A tryptophan on one helix of the target, an AlpA family transcriptional regulator from the Burkholderia cepacia complex, lay near a glycine-rich loop and a lysine- and arginine-rich stretch. The binder was a 126-residue nanobody. Every structure and binding outcome here was computed, not measured.

Target sequence: MKMLSSAQVRAKLGGVSKTCLYDYVKRRGFPGPVKLFETRSVWIESEVDAWLEARIAEHRAATAAGEVPFSVKRSQRALAAQHAEA

Starting nanobody: QVQLVESGGGLVQAGDSLRLSCAASGRTASINAMAWFRQAPGKEREFVAAINWFGSQTYYADSVRGRFTISKDNAKNTVNLRMNSLKSEDTAIYYCAALGLSTYGDPDDRNEYAYWGQGTQVTVSS

Co-folded model of the target and the binder:
């Protein structure tokens, strides 16, 4: 089992900020860190890779079916949800 | 494309424990997170708990924190809710929900969940 630091995870995601990484955890289903010690958080590489693989597989399946890319639908849904809660 | 089936509801006494299960089938690779919501008569459907599918990050409504535990078994495509120290206020229909890959939103927002089960009744009596 390989563990990744926050910096290593962010690099695998193409260089996202720490804020963006934790937004992914909260709002995009990205795997959260585990605590090795009281203050040390690490990510499990196999969980990160599984999340990436699922995204790629769903993108390929959606493209083959002619579906709208998920990023467009998600933005519209999030905006609508904000209005409904206000 | 995803079907959710809840089980484990029933009639219990206050202070008892109960375990709900939700089985997912169909295109389960589309699931990012699973959650439990509940609806009491005459009230809005409210968030109870959620868990990320690709990790173990969990989220709880304040009213159940410390009493309820959400867990998952990815091999069986199931999510469980263990409910301890049940109160009459916990009486509701409990719904399993799944957050799809095209969803971007908070795990406690019922409007972000694409897939829903039919519900299982939990009744807590004194």
């Amino acid at each position: 089992m390989k563990m990744l630091s926050s910096a290593q995870v962010r690099a695998k995601l193409g260089g996202v900020s720490k804020t963006c990484l934790y937004d992914y955890v909260k709002r995009r289903g990205f795997p959260g860190p585990v605590k090795l010690f009281e203050t040390r958080s690490v990510w499990i590489e196999s969980e990160v890779d599984a999340w990436l693989e699922a995204r790629i597989a769903e993108h390929r399946a959606a493209t083959a079916a002619g579906e709208v890319p998920f990023s467009v639908k998600r933005s519209q849904r999030a905006l609508a949800a904000q209005h409904a809660e206000a | 494309q995803v079907q959710l089936v809840e089980s484990g509801g029933g009639l219990v006494q206050a202070g008892d424990s109960l375990r709900l299960s939700c089985a997912a089938s169909g295109r389960t690779a589309s699931i990012n997170a699973m959650a439990w919501f509940r609806q009491a008569p005459g009230k809005e459907r409210e968030f109870v708990a959620a868990i990320n599918w690709f990790g173990s990050q969990t989220y709880y409504a304040d009213s159940v924190r410390g009493r309820f535990t959400i867990s998952k078994d990815n091999a069986k495509n199931t999510v469980n809710l263990r409910m301890n120290s049940l109160k009459s206020e916990d009486t509701a229909i409990y719904y399993c929900a799944a957050l799809g890959l095209s969803t971007y939103g908070d795990p406690d927002d019922r409007n972000e969940y694409a897939y829903w089960g039919q519900g299982t009744q939990v009744t807590v009596s004194s």

Numbering is sequential along each chain, not an antibody scheme. Mutations were always in the binder, and each trial was built on and compared with the reference, the best design up to that point.

Trial 1 combined Arg27Tyr in CDR1 with Gly55Trp in CDR2. Binder Arg27 had no steady contact, and Gly55 grazed target Pro31 and Glu47. With these mutations, predicted affinity fell sharply. No reliable pose emerged. An indole may not fit where glycine sat, though the loss of arginine could also have mattered.

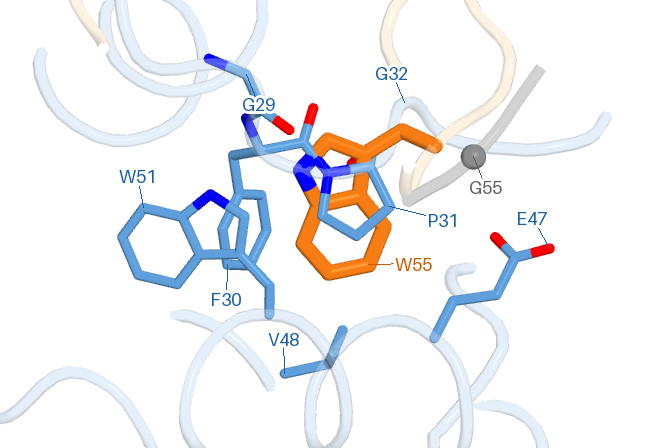
Gly55Trp laid onto the reference pose near target Pro31, Glu47 and Trp51, with the old side chain gray, the new one orange and target residues blue. Only one of the repeated predictions is pictured each time, with dashes for its possible hydrogen bonds; some don't hold up in repeat predictions, and the text doesn't count them.

Trial 2 made Asn52His in CDR2, where asparagine hydrogen-bonded to the backbone of target Val25 and Phe30 and lay against Gly29. The variant showed a predicted gain in affinity and became the reference. Histidine kept those interactions and also packed against Val25, so its ring probably added surface while still satisfying the polar backbone.

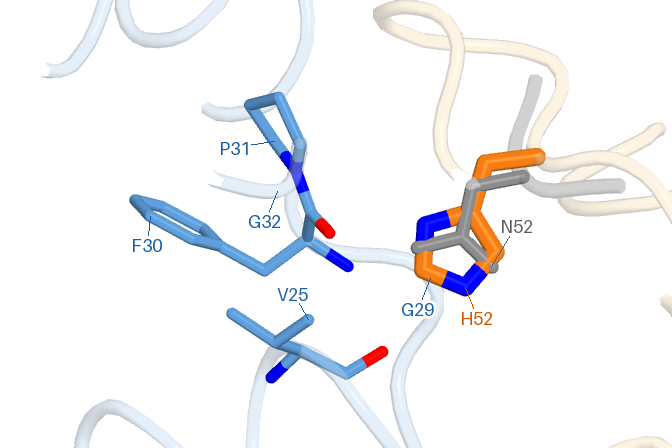
Asn52His beside target Val25, Gly29 and Phe30.

Trial 3 paired Phe54Val in CDR2 with Asp106Glu in CDR3. Phe54 rested on target Ala50, Trp51 and Ala54, and Asp106 formed a salt bridge with target Arg27. In the model, this mutant looked like a step backward. Its placement was uncertain. Valine may have been too small to cover the hydrophobic patch, or glutamate too long for the salt bridge.

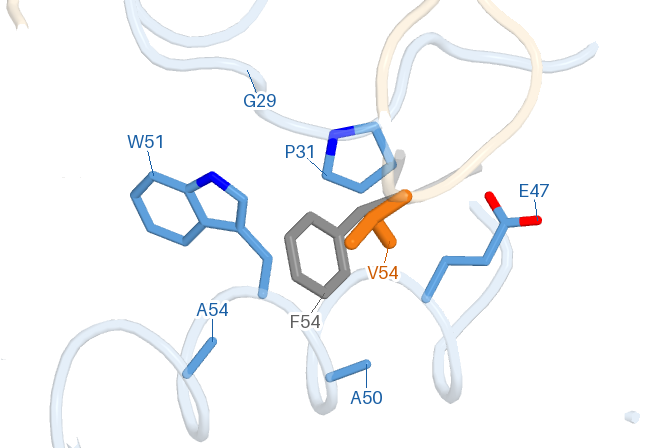
Phe54Val with target Ala50, Trp51 and Ala54.

Trial 4 introduced Leu99Lys at a CDR3 position with no steady target contact. Predicted binding improved greatly, and the mutation was carried forward. Lysine only brushed target Arg27, a like charge, so the contacts did not explain the gain. An effect on the shape of CDR3 was one possibility.

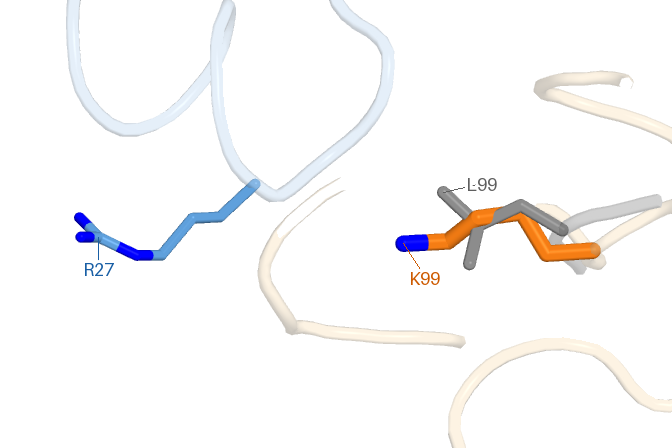
Leu99Lys near target Arg27.

Trial 5 tried Gly55Met and Tyr59Ser, both in CDR2. Gly55 lightly touched target Pro31 and Glu47, as Tyr59 did Val25 and Lys26. The binder's modelled hold loosened drastically, with no dependable pose. Crowding at position 55 would fit both this result and the tryptophan trial, but removing the tyrosine ring could also have contributed.

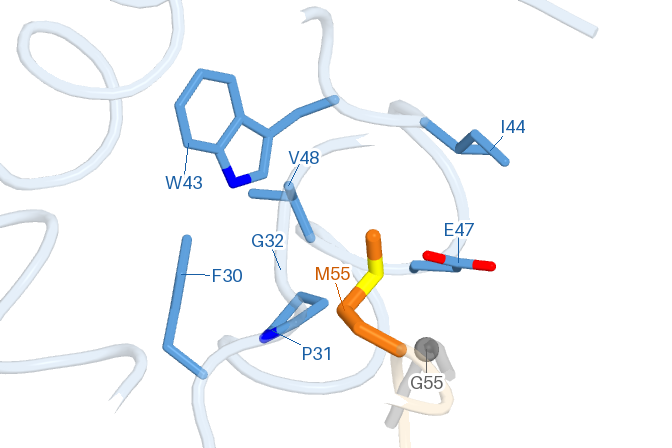
Gly55Met laid onto the reference pose near target Pro31, Gly32 and Glu47.

Trial 6 brought together Lys99Arg and Gly105Gln in CDR3. Lys99 grazed target Arg27, and Gly105 hydrogen-bonded to the same residue, backbone to backbone. The variant's predicted binding fell far short of the reference, and it could not be placed with confidence. Glycine allows close approaches and backbone angles that other residues disfavor, which made Gln105 a suspect without clearing Arg99.

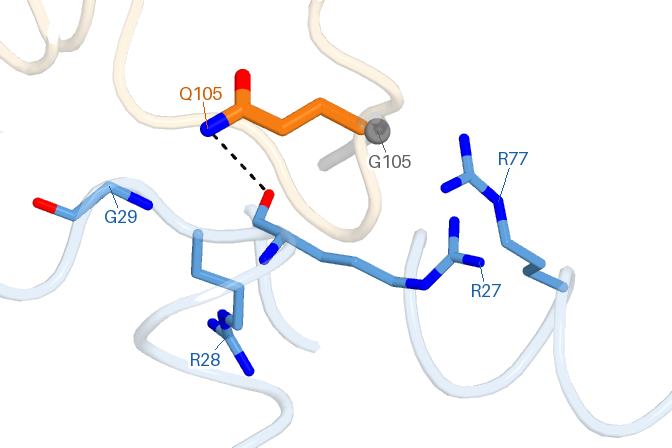
Gly105Gln beside target Arg27, Arg28 and Gly29.

Trial 7 made Thr103Val and Tyr113Leu in CDR3. Thr103 skimmed target Arg27 and Arg28, while Tyr113 had no lasting contact. With this pair, computed affinity dropped steeply. Val103 skimmed target Arg27 and Lys73, and Leu113 remained uninvolved. Elsewhere, binder Pro107 lost its packing on target Lys26, Asp106 gained a salt bridge to that lysine, Lys99 hydrogen-bonded to the target Arg27 backbone, and Asn32 settled against target Gly29. These shifts suggested that the lost hydroxyl or ring had helped to position CDR3.

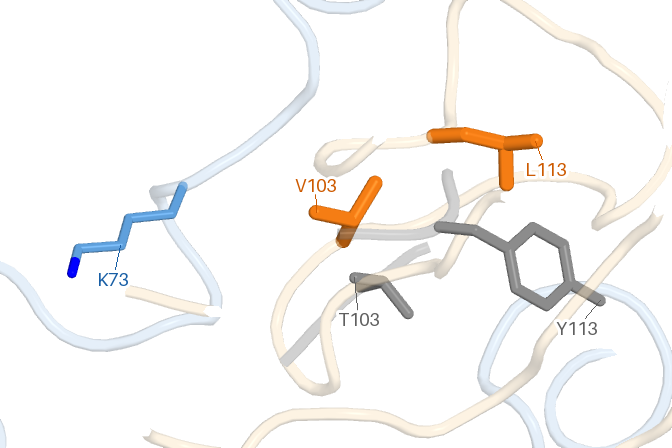
Thr103Val and Tyr113Leu, with target Lys73.

Trial 8 tested Ser102Thr in CDR3, where serine made glancing contact with target Arg55 and Glu58. The prediction showed essentially no change in affinity, and serine was kept. Threonine packed against Glu58, but an extra methyl group at this polar edge apparently added little.

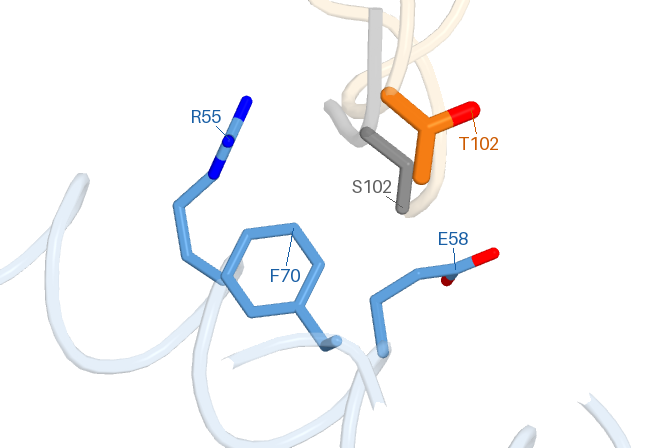
Ser102Thr near target Arg55, Glu58 and Phe70.

Trial 9 made Leu101His in CDR3. Leucine packed against target Ala54 and Glu58, and its backbone hydrogen-bonded to target Arg55. The mutant looked like a setback for predicted binding. Histidine lay against Ala54, Arg55 and Glu58 without that hydrogen bond, while binder Asp106 gained a salt bridge to target Lys26. A flat, polar ring probably suited the helix's nonpolar surface less well than leucine.

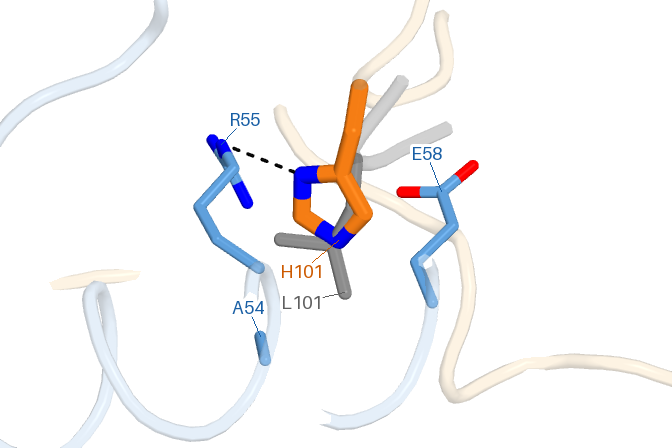
Leu101His against target Ala54, Arg55 and Glu58.

Trial 10 combined Asn32Ser in CDR1 with Phe54Tyr. Asn32 brushed target Arg28 and Gly29, and Phe54 covered target Ala50, Trp51 and Ala54. Modelled binding improved, and both mutations entered the reference. The new residues kept the same partners, and binder Leu101 now also reached Trp51. The pair may have let the binder seat more snugly on the helix, but neither mutation could be credited alone.

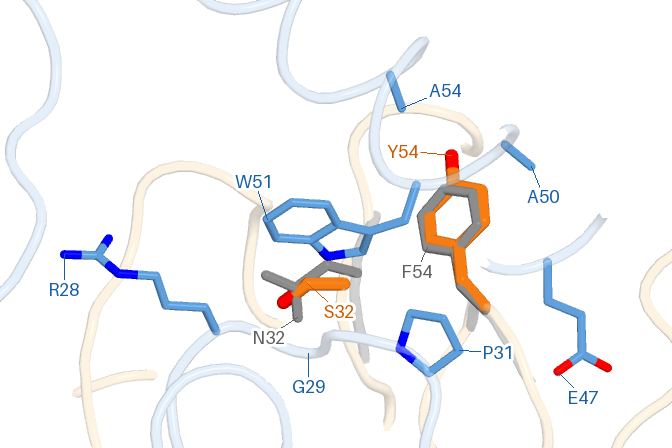
Phe54Tyr and Asn32Ser with target Arg28, Gly29, Ala50, Trp51 and Ala54.

Trial 11 introduced Gln57Trp in CDR2, where glutamine leaned on target Val25. The predicted hold on the target loosened, although tryptophan kept that contact and extended to Gly32 and Pro33. The added contacts did not account for the loss. Perhaps a bulky indole sat less comfortably by this loop than a flexible, polar side chain.

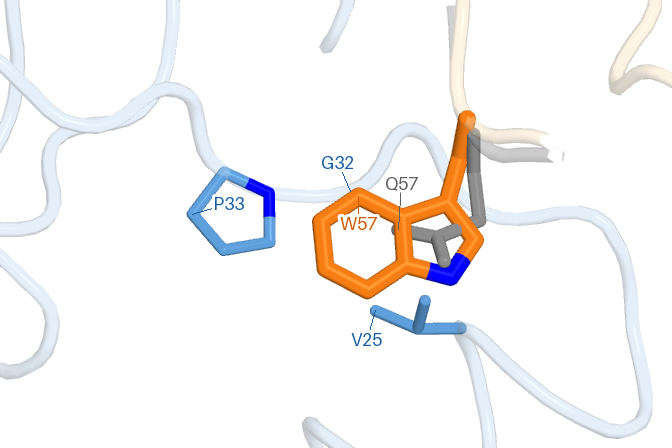
Gln57Trp beside target Val25, Gly32 and Pro33.

Trial 12 repeated Ser102Thr on the newer reference, whose serine still grazed target Arg55 and Glu58. The variant's computed binding roughly matched the reference, so serine stayed. Threonine touched the same residues just as lightly, suggesting again that either small hydroxyl side chain would serve.

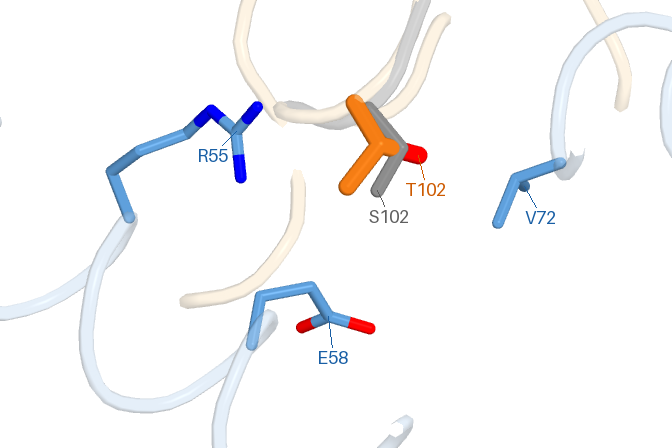
Ser102Thr near target Arg55, Glu58 and Val72, with the old binder laid onto the new pose.

Trial 13 paired Tyr54Trp with Gly105Ser. Tyr54 lay on target Ala50, Trp51 and Ala54, and Gly105 made its backbone hydrogen bond to target Arg27. With these mutations, predicted affinity plunged, and no convincing pose was found. The indole may have outgrown the patch, or even serine may have been too much at position 105.

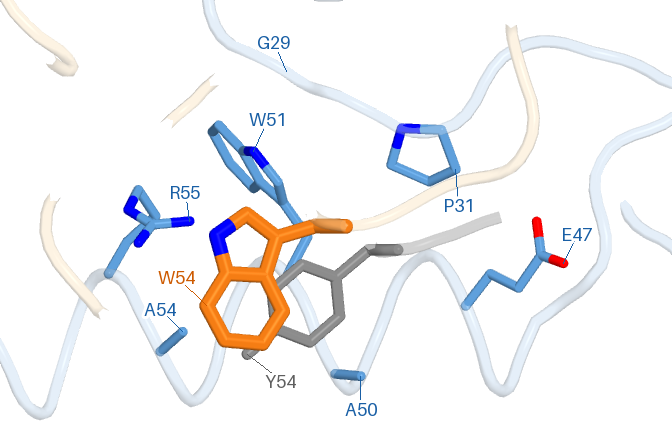
Tyr54Trp with target Ala50, Trp51 and Ala54.

Trial 14 made Leu101Arg and Gly105Tyr. Leu101 packed against target Trp51, Ala54, Arg55 and Glu58, and Gly105 was bonded to the target Arg27 backbone as before. The variant showed a large predicted loss in affinity and had no trustworthy pose. Arginine would put positive charge on a largely nonpolar spot beside Arg55, while tyrosine could disrupt the backbone pairing. Either might have been responsible.

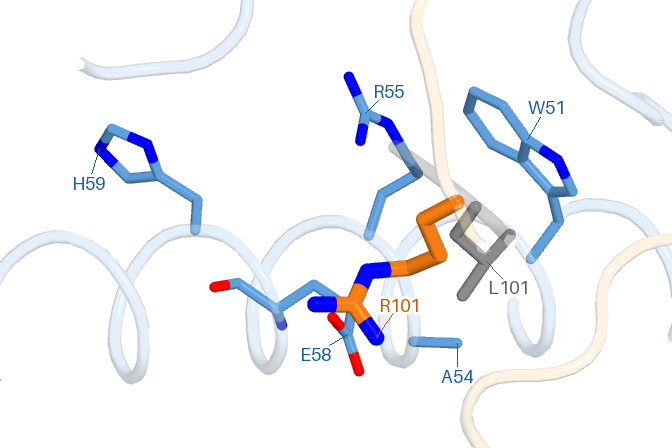
Leu101Arg laid onto the reference pose near target Trp51, Ala54, Arg55 and Glu58.

Trial 15 tried Glu112Tyr at a CDR3 position that did not regularly touch the target. In the model, the mutant looked like a wash, and glutamate was retained. Tyrosine found no steady partner either, which probably explained why swapping a charge for a ring mattered so little.

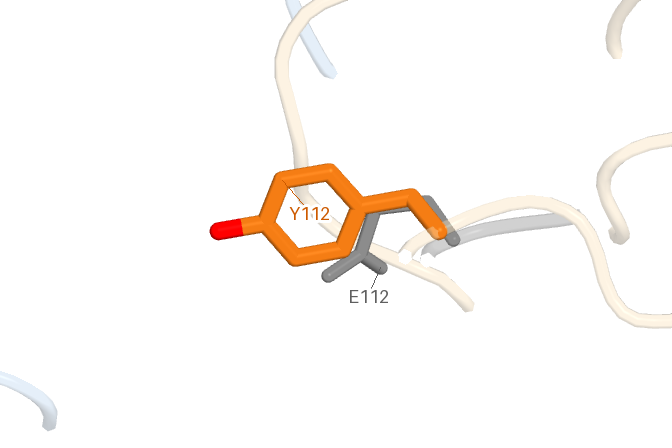
Glu112Tyr, with no target residue close enough to draw.

Trial 16 combined His52Leu with Tyr59Asp. His52 hydrogen-bonded to the backbone of target Val25 and Phe30 and packed against Val25 and Gly29, while Tyr59 brushed Val25 and Lys26. Predicted binding worsened severely. Leucine kept only the Gly29 contact, and Asp59 had no steady partner. Binder Gln57 gained packing on target Gly32 and hydrogen bonds to the backbone of Gly32 and Pro33, evidently without compensating. Leucine's inability to hydrogen-bond through its side chain was a likely cause, though Tyr59Asp may have shared the blame.

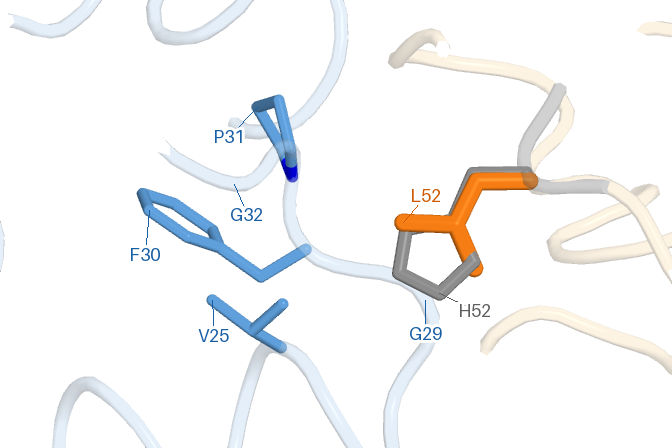
His52Leu beside target Val25, Gly29 and Phe30.

The best design overall came from trial 10 and carried Asn32Ser, Asn52His, Phe54Tyr and Leu99Lys. It was predicted to bind far better than the starting nanobody, with a confidently modelled interface that also included a salt bridge from binder Arg27 to target Glu58.

Final nanobody: QVQLVESGGGLVQAGDSLRLSCAASGRTASISAMAWFRQAPGKEREFVAAIHWYGSQTYYADSVRGRFTISKDNAKNTVNLRMNSLKSEDTAIYYCAAKGLSTYGDPDDRNEYAYWGQGTQVTVSS

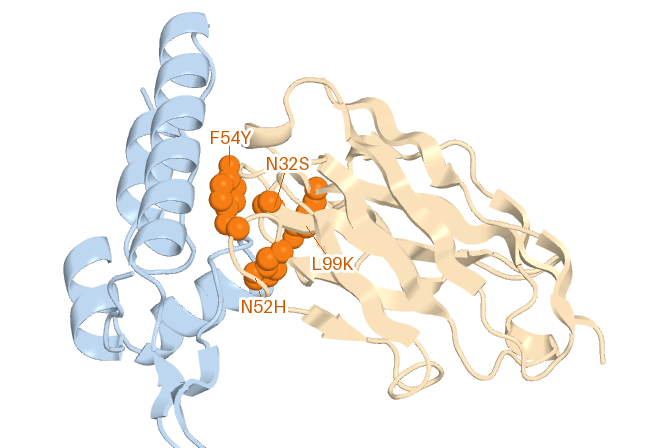
The final complex, with the target pale blue, the binder pale orange and side chains that differ from the start as orange spheres.

On the helix around target Trp51, the predictions favored tyrosine or phenylalanine at binder position 54 and leucine at 101. At the neighboring loop, they favored histidine at 52, able both to pack and to hydrogen-bond to the backbone of target Val25 and Phe30, with glutamine at 57. Along the basic stretch, the favored designs kept binder Tyr104 hydrogen-bonded to target Asp23 and packed against Arg27 and Arg28, Gly105 paired with the Arg27 backbone, Asp106 salt-bridged to that arginine, and Pro107 against Lys26. Lysine was strongly preferred over leucine at 99 despite its slight contact, Ser32 came along with Tyr54, and positions 102 and 112 tolerated the substitutions tried.

The predictions argued against histidine at 101 and tryptophan at 57. They also cautioned against replacing Gly55, Tyr59, Thr103, Gly105 or Tyr113, stripping the polar group from 52, or putting valine or tryptophan at 54, although each of these was tested only alongside another mutation. Extra contacts alone did not ensure better predicted binding.